Substitutions in a nanobody modelled against a bacterial TRCF domain-containing protein

Target sequence (possibly a single domain of the protein): VQRDKSECLINLRVDAYIPETYIADGPGRIEAYKRIAAIQTPEDAADVLDELIDRYGDPPPSVSDLVNVSLARVQA

Starting nanobody (VHH) sequence: QVKLQESGGGLVQPGESLTLSCAVSVRLFPATTVGWYRQAPGKQREMVASIRFGGGTEYLDSVKGRFTVSRDNTKNTVKLQMNSLKPEDTAIYYCNALIIRRRERYNYWGQGTQVTVSS

Structure prediction before any mutation:
């Protein structure tokens, strides 16, 4: 592998979050973080993303990145 | 929006190696499986190698031991290392991403990259 794992994770962390412009409600944001942290499979991720889309609309890239970080942790 | 971009094809001599790469831009819905398929003229498209999210791999019997599929989740790329190439490996190679959501299977295909092994 040509890339440093810790450098990649640092870059993902900077861009991986749920902005208040997407979910303004604090409790709603906390619940979304909890759901994303519990992801174990791509199918789990799809379920979370579908529910977010239903409630809040298309997520920004920072939310998609957060999902990807969660999946990467499961693989490691 | 889902885009798959293959690269690395070319013309080689028997016994040589090539590495195919597939850049997978399915950022919204992560892929369950990414696979390499090939199609030679007059033949059906066939699965050559696949890799699941968890790292499990599957290979066409005729390429086992010669081809290796790998996945780089940080770059969203999947690579196919093809060693000991034979003229029968000549084909257009396609990348495929399988995304499963709401119990539905969605397959996305790249444009393909030509691999030619001279006879």
């Amino acid at each position: 592998v040509q890339r440093d794992k810790s450098e990649c994770l640092i870059n993902l962390r900077v861009d991986a979050y749920i902005p208040e412009t997407y979910i303004a409600d604090g409790p709603g944001r906390i619940e979304a973080y909890k759901r994303i942290a519990a992801i174990q499979t791509p199918e789990d991720a799809a379920d979370v993303l579908d529910e977010l889309i239903d409630r809040y609309g298309d997520p920004p890239p920072s939310v998609s990145d957060l999902v990807n970080v969660s999946l990467a942790r499961v693989q490691a | 929006q889902v885009k798959l971009q293959e690269s690395g094809g070319g013309l080689v001599q028997p016994g040589e190696s090539l590495t195919l790469s597939c850049a997978v831009s399915v950022r919204l819905f992560p892929a369950t499986t990414v696979g390499w398929y090939r199609q030679a003229p007059g033949k059906q498209r066939e699965m050559v190698a696949s890799i699941r999210f968890g790292g499990g791999t599957e290979y066409l019997d005729s390429v086992k031991g010669r081809f290796t599929v790998s996945r780089d989740n940080t770059k969203n790329t999947v690579k196919l290392q093809m060693n000991s190439l034979k003229p029968e490996d000549t084909a257009i190679y396609y990348c495929n991403a399988l995304i499963i959501r709401r119990r539905e299977r969605y397959n996305y295909w790249g444009q393909g990259t030509q691999v030619t092994v001279s006879s």

The site considered was a helical surface of the target, within the stretch from P42 to Q75, that mixed acidic, neutral polar and nonpolar side chains. All structures and binding outcomes described here were computed, not measured. Residues were numbered sequentially along each chain, without an antibody numbering scheme. Every substitution was made in the binder, and each variant was built on and compared with the best design so far, termed the current lead.

Trial 1 combined L28Y and A31D in CDR1, F53I in CDR2 and I100P in CDR3. The starting design had no reliable placement on the target, so the old residues had no assignable contacts. With these substitutions, the binder was predicted to grip the target worse. It also lacked a reliable placement, and no single change could be blamed.

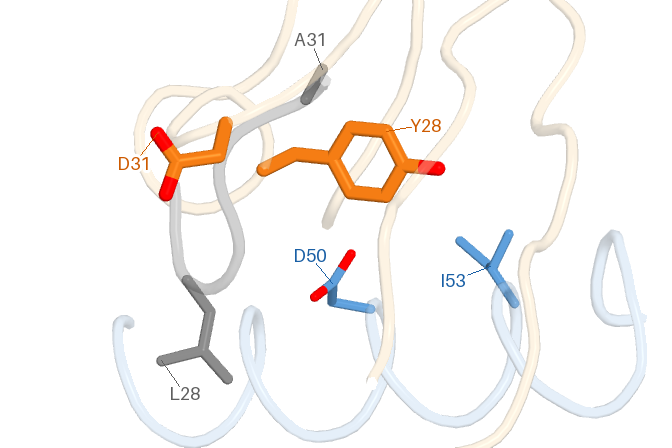
L28Y and A31D near target D50 and I53, with the old binder overlaid on the new pose; in close-ups, old side chains are gray, new ones orange and target residues blue. Dashes in these pictures mark polar contacts in a single prediction; the text counts only contacts that most of the models share.

Trial 2 made P30G in CDR1, where the proline had no established partner. The variant was modelled as a worse binder than the current lead, and its position remained uncertain. Exchanging rigid proline for flexible glycine may have loosened the loop, although there were no contacts to support this reading.

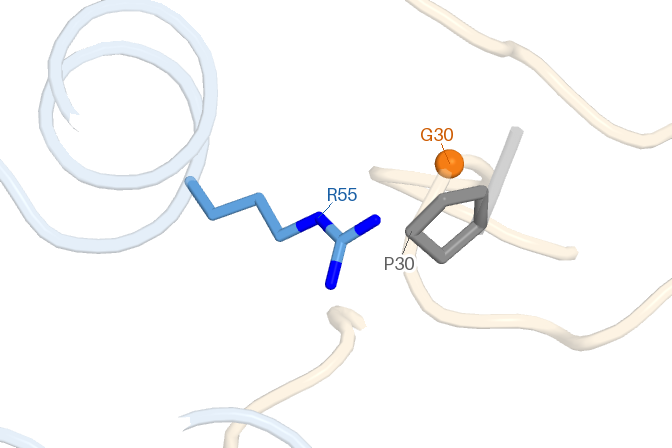
P30G near target R55, with the old binder overlaid on the new pose.

Trial 3 placed I100R in CDR3, again at a position without defined contacts. Carrying I100R, the binder was expected to be weaker than the current lead. No dependable pose emerged, so an extra positive charge here was evidently not enough to anchor the binder to the acidic target.

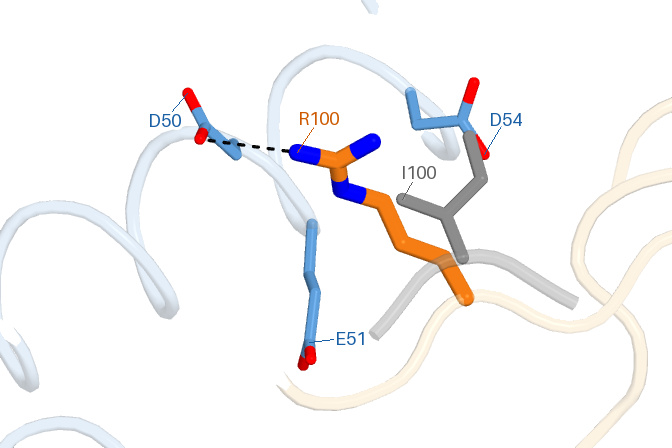
I100R near target D50, E51 and D54, with the old binder overlaid on the new pose.

Trial 4 tested F29Y in CDR1, where the phenylalanine had no known contacts. Once F29Y was in the sequence, predicted affinity was higher, and the variant became the current lead. The binder now adopted a defined pose, with Y29 lying against target A46, L49 and D50 and hydrogen bonding to D50. The added hydroxyl probably supplied a polar anchor while the ring covered the adjacent nonpolar surface.

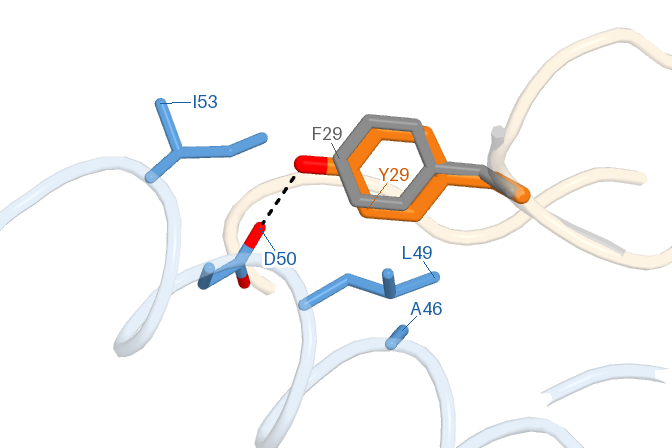
F29Y with target A46, L49, D50 and I53.

Trial 5 introduced G56I in CDR2, at a glycine that made no consistent contact with the target. With G56I, the modelled binder gripped far worse, and its pose became uncertain. Lost contacts could not explain this, but a bulky, branched side chain may have distorted the glycine-rich loop.

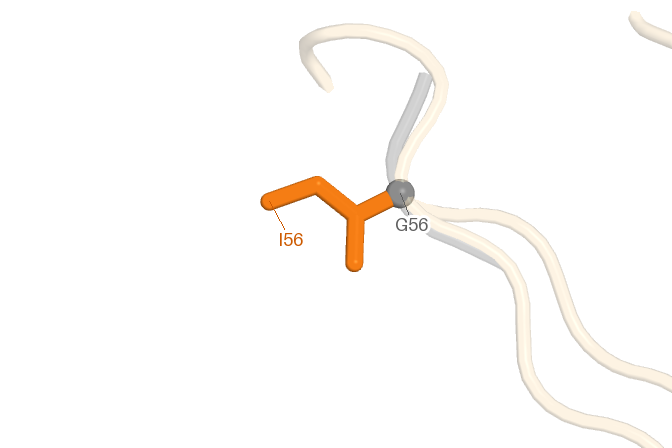
G56I overlaid on the earlier design's pose, with no target residue close enough to draw.

Trial 6 combined Y29F, P30E, G54D and I100W. Binder Y29 had engaged target A46, L49 and D50, and P30 had rested on target P42, A45 and L71. Binder G54 had grazed target Q75, while I100 had lain against target E43. The variant was predicted to be a worse binder than the current lead. It had no reliable pose, and the effects of the four substitutions could not be separated.

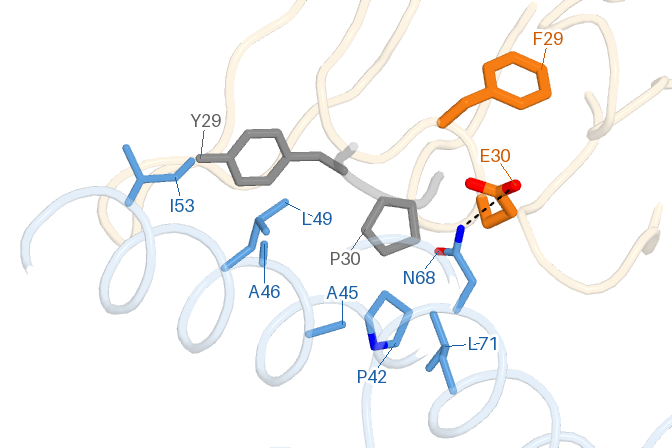
P30E and Y29F with target P42, A45, A46, L49, I53, N68 and L71.

Trial 7 combined R27L, Y29F, P30A and F53Y. Binder R27 had only brushed target S64, Y29 and P30 had made the contacts just described, and F53 had sat against target P42, L71 and Q75. Carrying these substitutions, the binder was expected to be stronger, and it became the current lead.

The pose shifted. Binder L27 packed against target L49, and the backbones of L27, F29 and A30 all hydrogen bonded to target N68. Binder A30 also rested on target N68 and L71 and made a backbone hydrogen bond to Q75, while Y53 lay on target A72 and Q75. The unchanged binder L28 left target P59 for A45, A46 and V67. Unlike proline, alanine has a backbone NH to donate, and leucine suits a nonpolar neighbour, so both may have helped seat CDR1. No substitution could be credited individually.

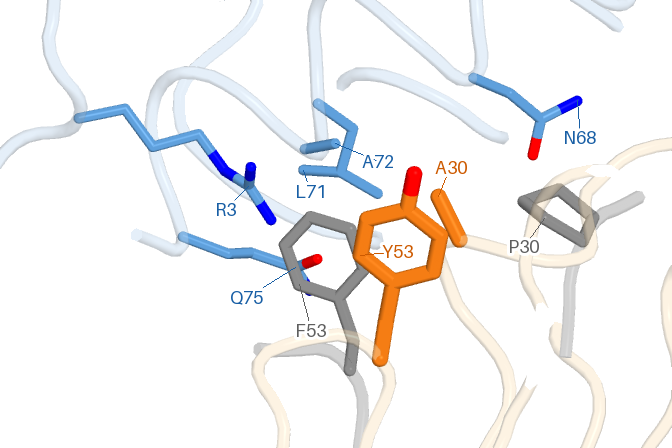
P30A and F53Y with target R3, N68, L71, A72 and Q75, with the old binder overlaid on the new pose.

Trial 8 made I100V, shortening a CDR3 side chain that had packed against target P42, E43 and A46. Once I100V was present, computed affinity was lower. Valine kept only a glancing contact with E43. The salt bridges from binder R103 to target D47 and from binder R105 to target E43 disappeared, as did the contact of binder L28 with target V67. The reach of isoleucine probably helped hold CDR3 where its arginines could pair with the target.

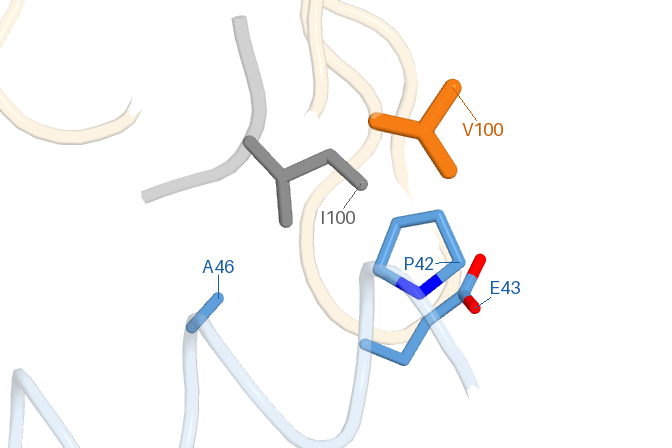
I100V with target P42, E43 and A46.

Trial 9 tested G56S at the CDR2 glycine, which still had no persistent target contact. With G56S, the binder was predicted to grip about the same, and the current lead was retained. Serine made no lasting contact either. Taken with G56I, this suggested room for a small residue but not a bulky one, although the two were tested on different leads.

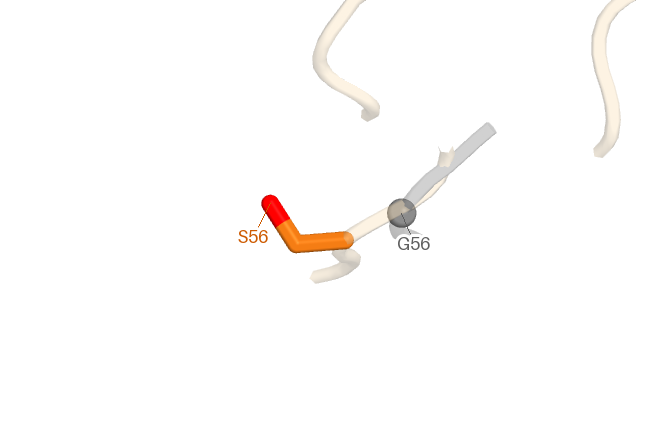
G56S, with no target residue close enough to draw.

Trial 10 introduced R102N in CDR3. The arginine had packed against target D50, hydrogen bonded to it through the backbone, and formed a salt bridge with target D54. The variant was modelled as a worse binder than the current lead. Asparagine had no stable target contact, and binder L28 lost target V67 while A30 lost its hydrogen bond to target Q75. A short, neutral side chain presumably could not replace the long, charged link to the acidic helix.

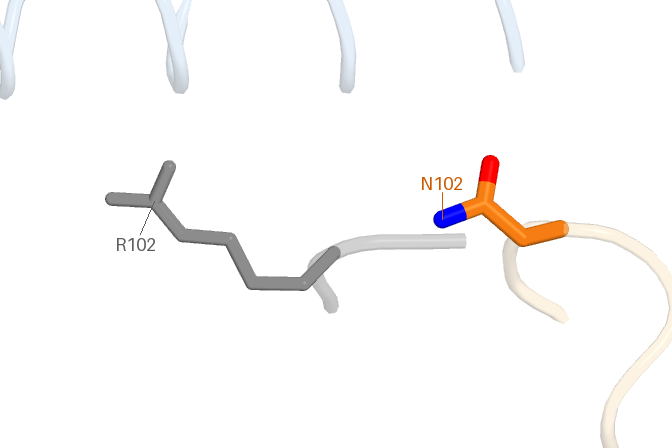
R102N with the old binder overlaid on the new pose and no target residue close enough to draw.

Trial 11 made L27N in CDR1, where leucine had packed on target L49 and bonded to target N68 through its backbone. Carrying L27N, the binder was expected to be far weaker than the current lead, and it could no longer be placed reliably. Asparagine is close to leucine in size but polar, so the loss of nonpolar packing against L49 was the likely cause.

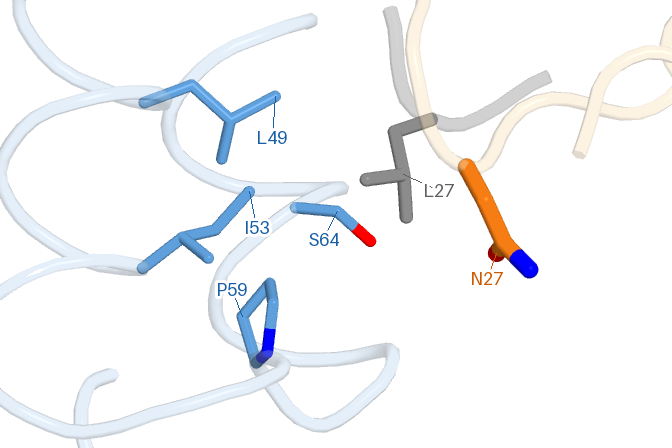
L27N overlaid on the earlier design's pose, with target L49, I53, P59 and S64.

Trial 12 tested F29I, at a CDR1 residue whose only target contact had been a backbone hydrogen bond to N68. Once F29I was in place, predicted affinity was far lower, and no trustworthy pose remained. The contacts did not account for this, since isoleucine has the same backbone groups. The ring may have supported the loop conformation that presented them.

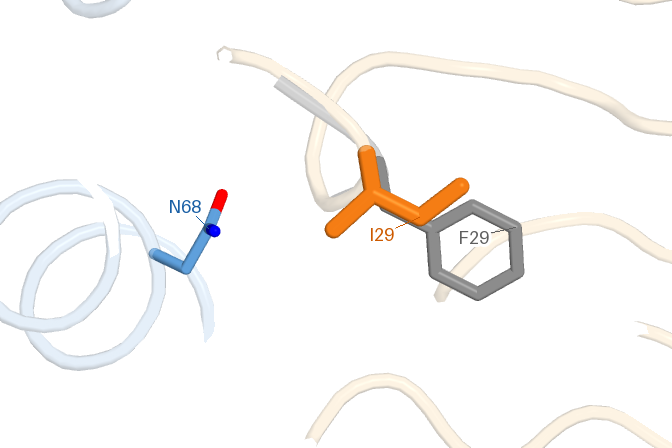
F29I with target N68.

Trial 13 placed F29H at the same position, again replacing the residue whose backbone bonded to target N68. With F29H, the modelled binder gripped far worse and had no settled pose. Since neither aliphatic isoleucine nor the smaller, polar histidine ring served, the position appeared to need a large, hydrophobic aromatic side chain. Tyrosine had been favorable in the earlier pose but was not tested in this one.

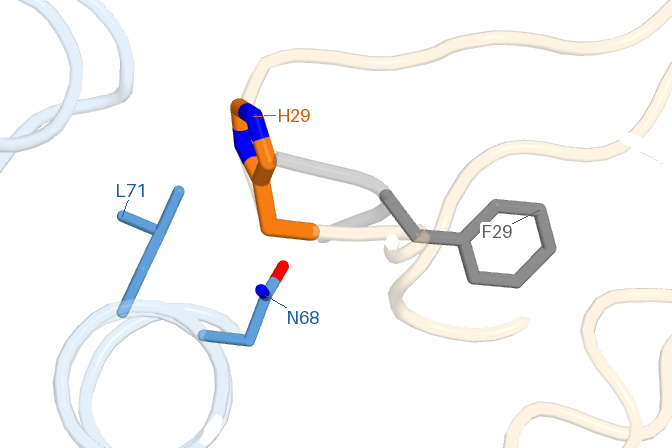
F29H overlaid on the earlier design's pose, with target N68 and L71.

Trial 14 combined A30D, Y53R, R102S and R103Y. Binder A30 had contacted target N68, L71 and Q75, and Y53 had lain on target A72 and Q75. Binder R102 had engaged target D50 and D54, and R103 had paired with target D47. The variant was predicted to be a far worse binder than the current lead, with no dependable pose. Removing salt bridges while putting charges at packing positions offered several plausible causes, none of them isolated.

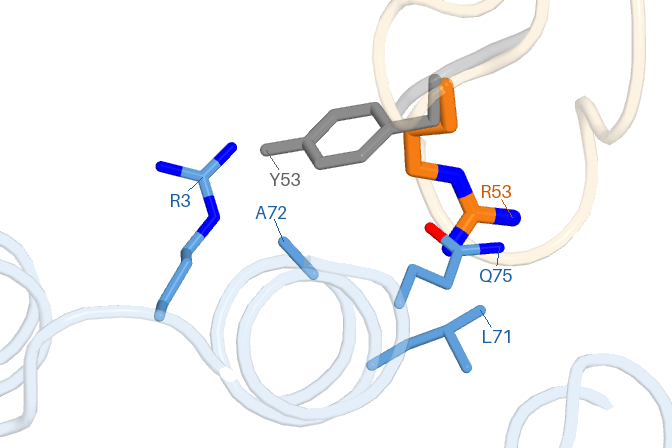
Y53R overlaid on the earlier design's pose, with target R3, L71, A72 and Q75.

Trial 15 made G54D in CDR2, where the glycine had only skimmed target Q75. Carrying G54D, the binder was expected to be stronger, and it became the current lead. Binder D54 packed against target Q75, although binder A30 lost its hydrogen bond to that residue. A side chain here probably gave CDR2 a fuller contact than glycine could. The same substitution had been part of the unfavorable trial 6, showing that a group's result need not apply to each member.

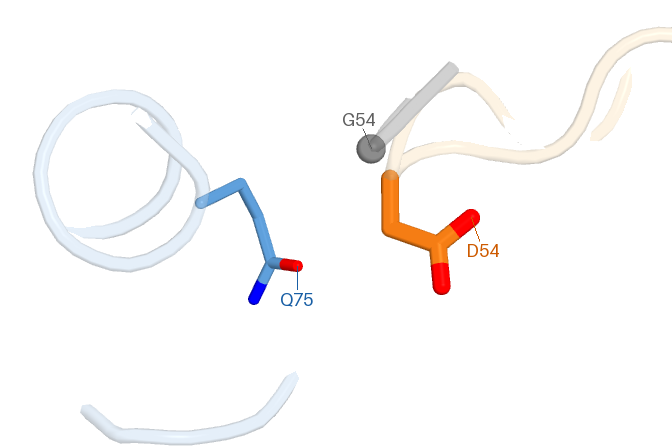
G54D with target Q75, with the old binder overlaid on the new pose.

Trial 16 introduced T33D in CDR1, at a threonine with no regular target contact. Once T33D was in the sequence, computed affinity was higher, and the variant became the current lead. The aspartate had no regular target contact either, so the contacts left the gain unexplained. An indirect effect on the binder's loops was possible.

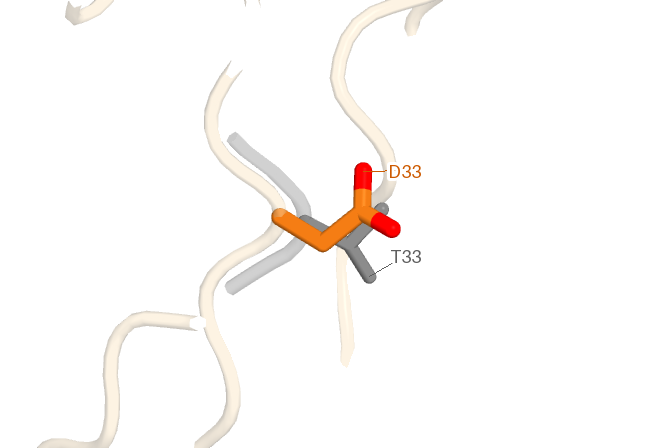
T33D, with no target residue close enough to draw.

Trial 17 tested A31V in CDR1, where alanine had rested on target P42. With A31V, the binder was predicted to grip far worse, and its placement became unreliable. The space beside P42 probably accommodated a methyl group but not the branched side chain of valine.

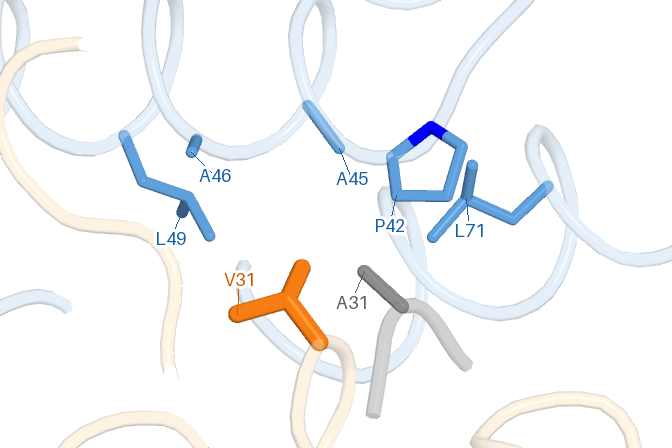
A31V with target P42, A45, A46, L49 and L71.

Trial 18 made Y53L in CDR2, where the tyrosine now packed against target P42 and Q75. The variant was modelled as a far worse binder than the current lead and had no well-defined pose. Leucine kept the hydrophobic character but probably lacked the length and flat face needed to span both target residues.

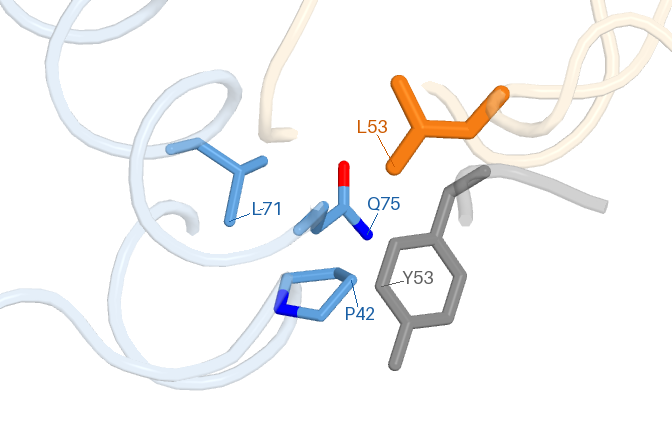
Y53L with target P42, L71 and Q75.

Trial 19 replaced the same tyrosine, in contact with target P42 and Q75, through Y53Q. Carrying Y53Q, the binder was expected to be far weaker than the current lead. Glutamine still touched P42 but not Q75. Binder D54 also lost target Q75, and binder L28 lost target V67. As neither a nonpolar nor a polar replacement sufficed, the aromatic ring probably mattered, both for its own packing and for positioning its neighbour.

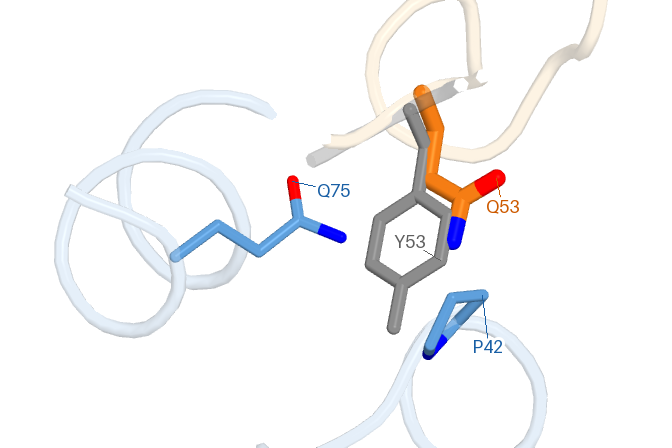
Y53Q with target P42 and Q75.

The best design overall was that of trial 16, which differed from the start by R27L, P30A, T33D, F53Y and G54D, position 29 having returned to phenylalanine. It was predicted to bind far better than the starting design, and its interface was modelled with confidence.

Final nanobody sequence: QVKLQESGGGLVQPGESLTLSCAVSVLLFAATDVGWYRQAPGKQREMVASIRYDGGTEYLDSVKGRFTVSRDNTKNTVKLQMNSLKPEDTAIYYCNALIIRRRERYNYWGQGTQVTVSS

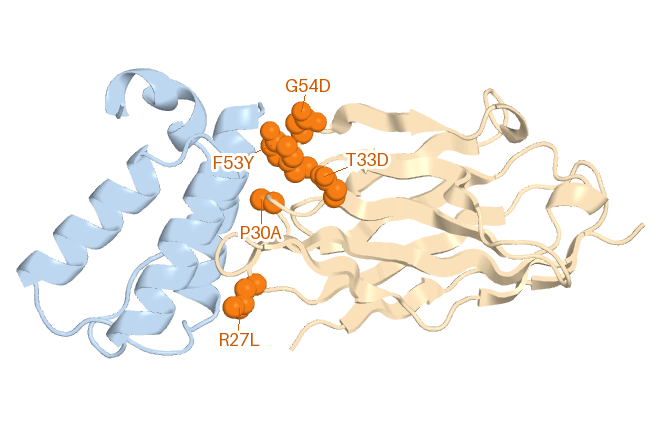
The whole final complex, with the target pale blue, the binder pale orange and side chains that differ from the start shown as orange spheres.

Against this target, the predictions favored a closely fitted CDR1. Leucines at binder positions 27 and 28 covered target L49, with L28 also reaching A45, A46, V67 and N68, while the backbone at binder positions 27, 29 and 30 hydrogen bonded to target N68. Phenylalanine was preferred at 29, and small alanines at 30 and 31 fitted against target L71 and P42, respectively. Aspartate was favored at binder position 33, without a direct contact to explain it.

In CDR2, the predictions favored an aromatic tyrosine at 53, spanning target P42 and Q75, and an aspartate at 54 against Q75. In CDR3, they favored isoleucine at 100 on target P42 and A46, followed by arginines facing the acidic helix. Binder R101 paired with target D50, R102 with D54, R103 with D47 and R105 with E43, although only R102 was tested on its own. The changes to avoid, according to the predictions, were a polar residue at binder position 27, loss of the large ring at 29 or 53, added bulk at 31 or 56, a shorter or charged side chain at 100, and loss of the arginine at 102.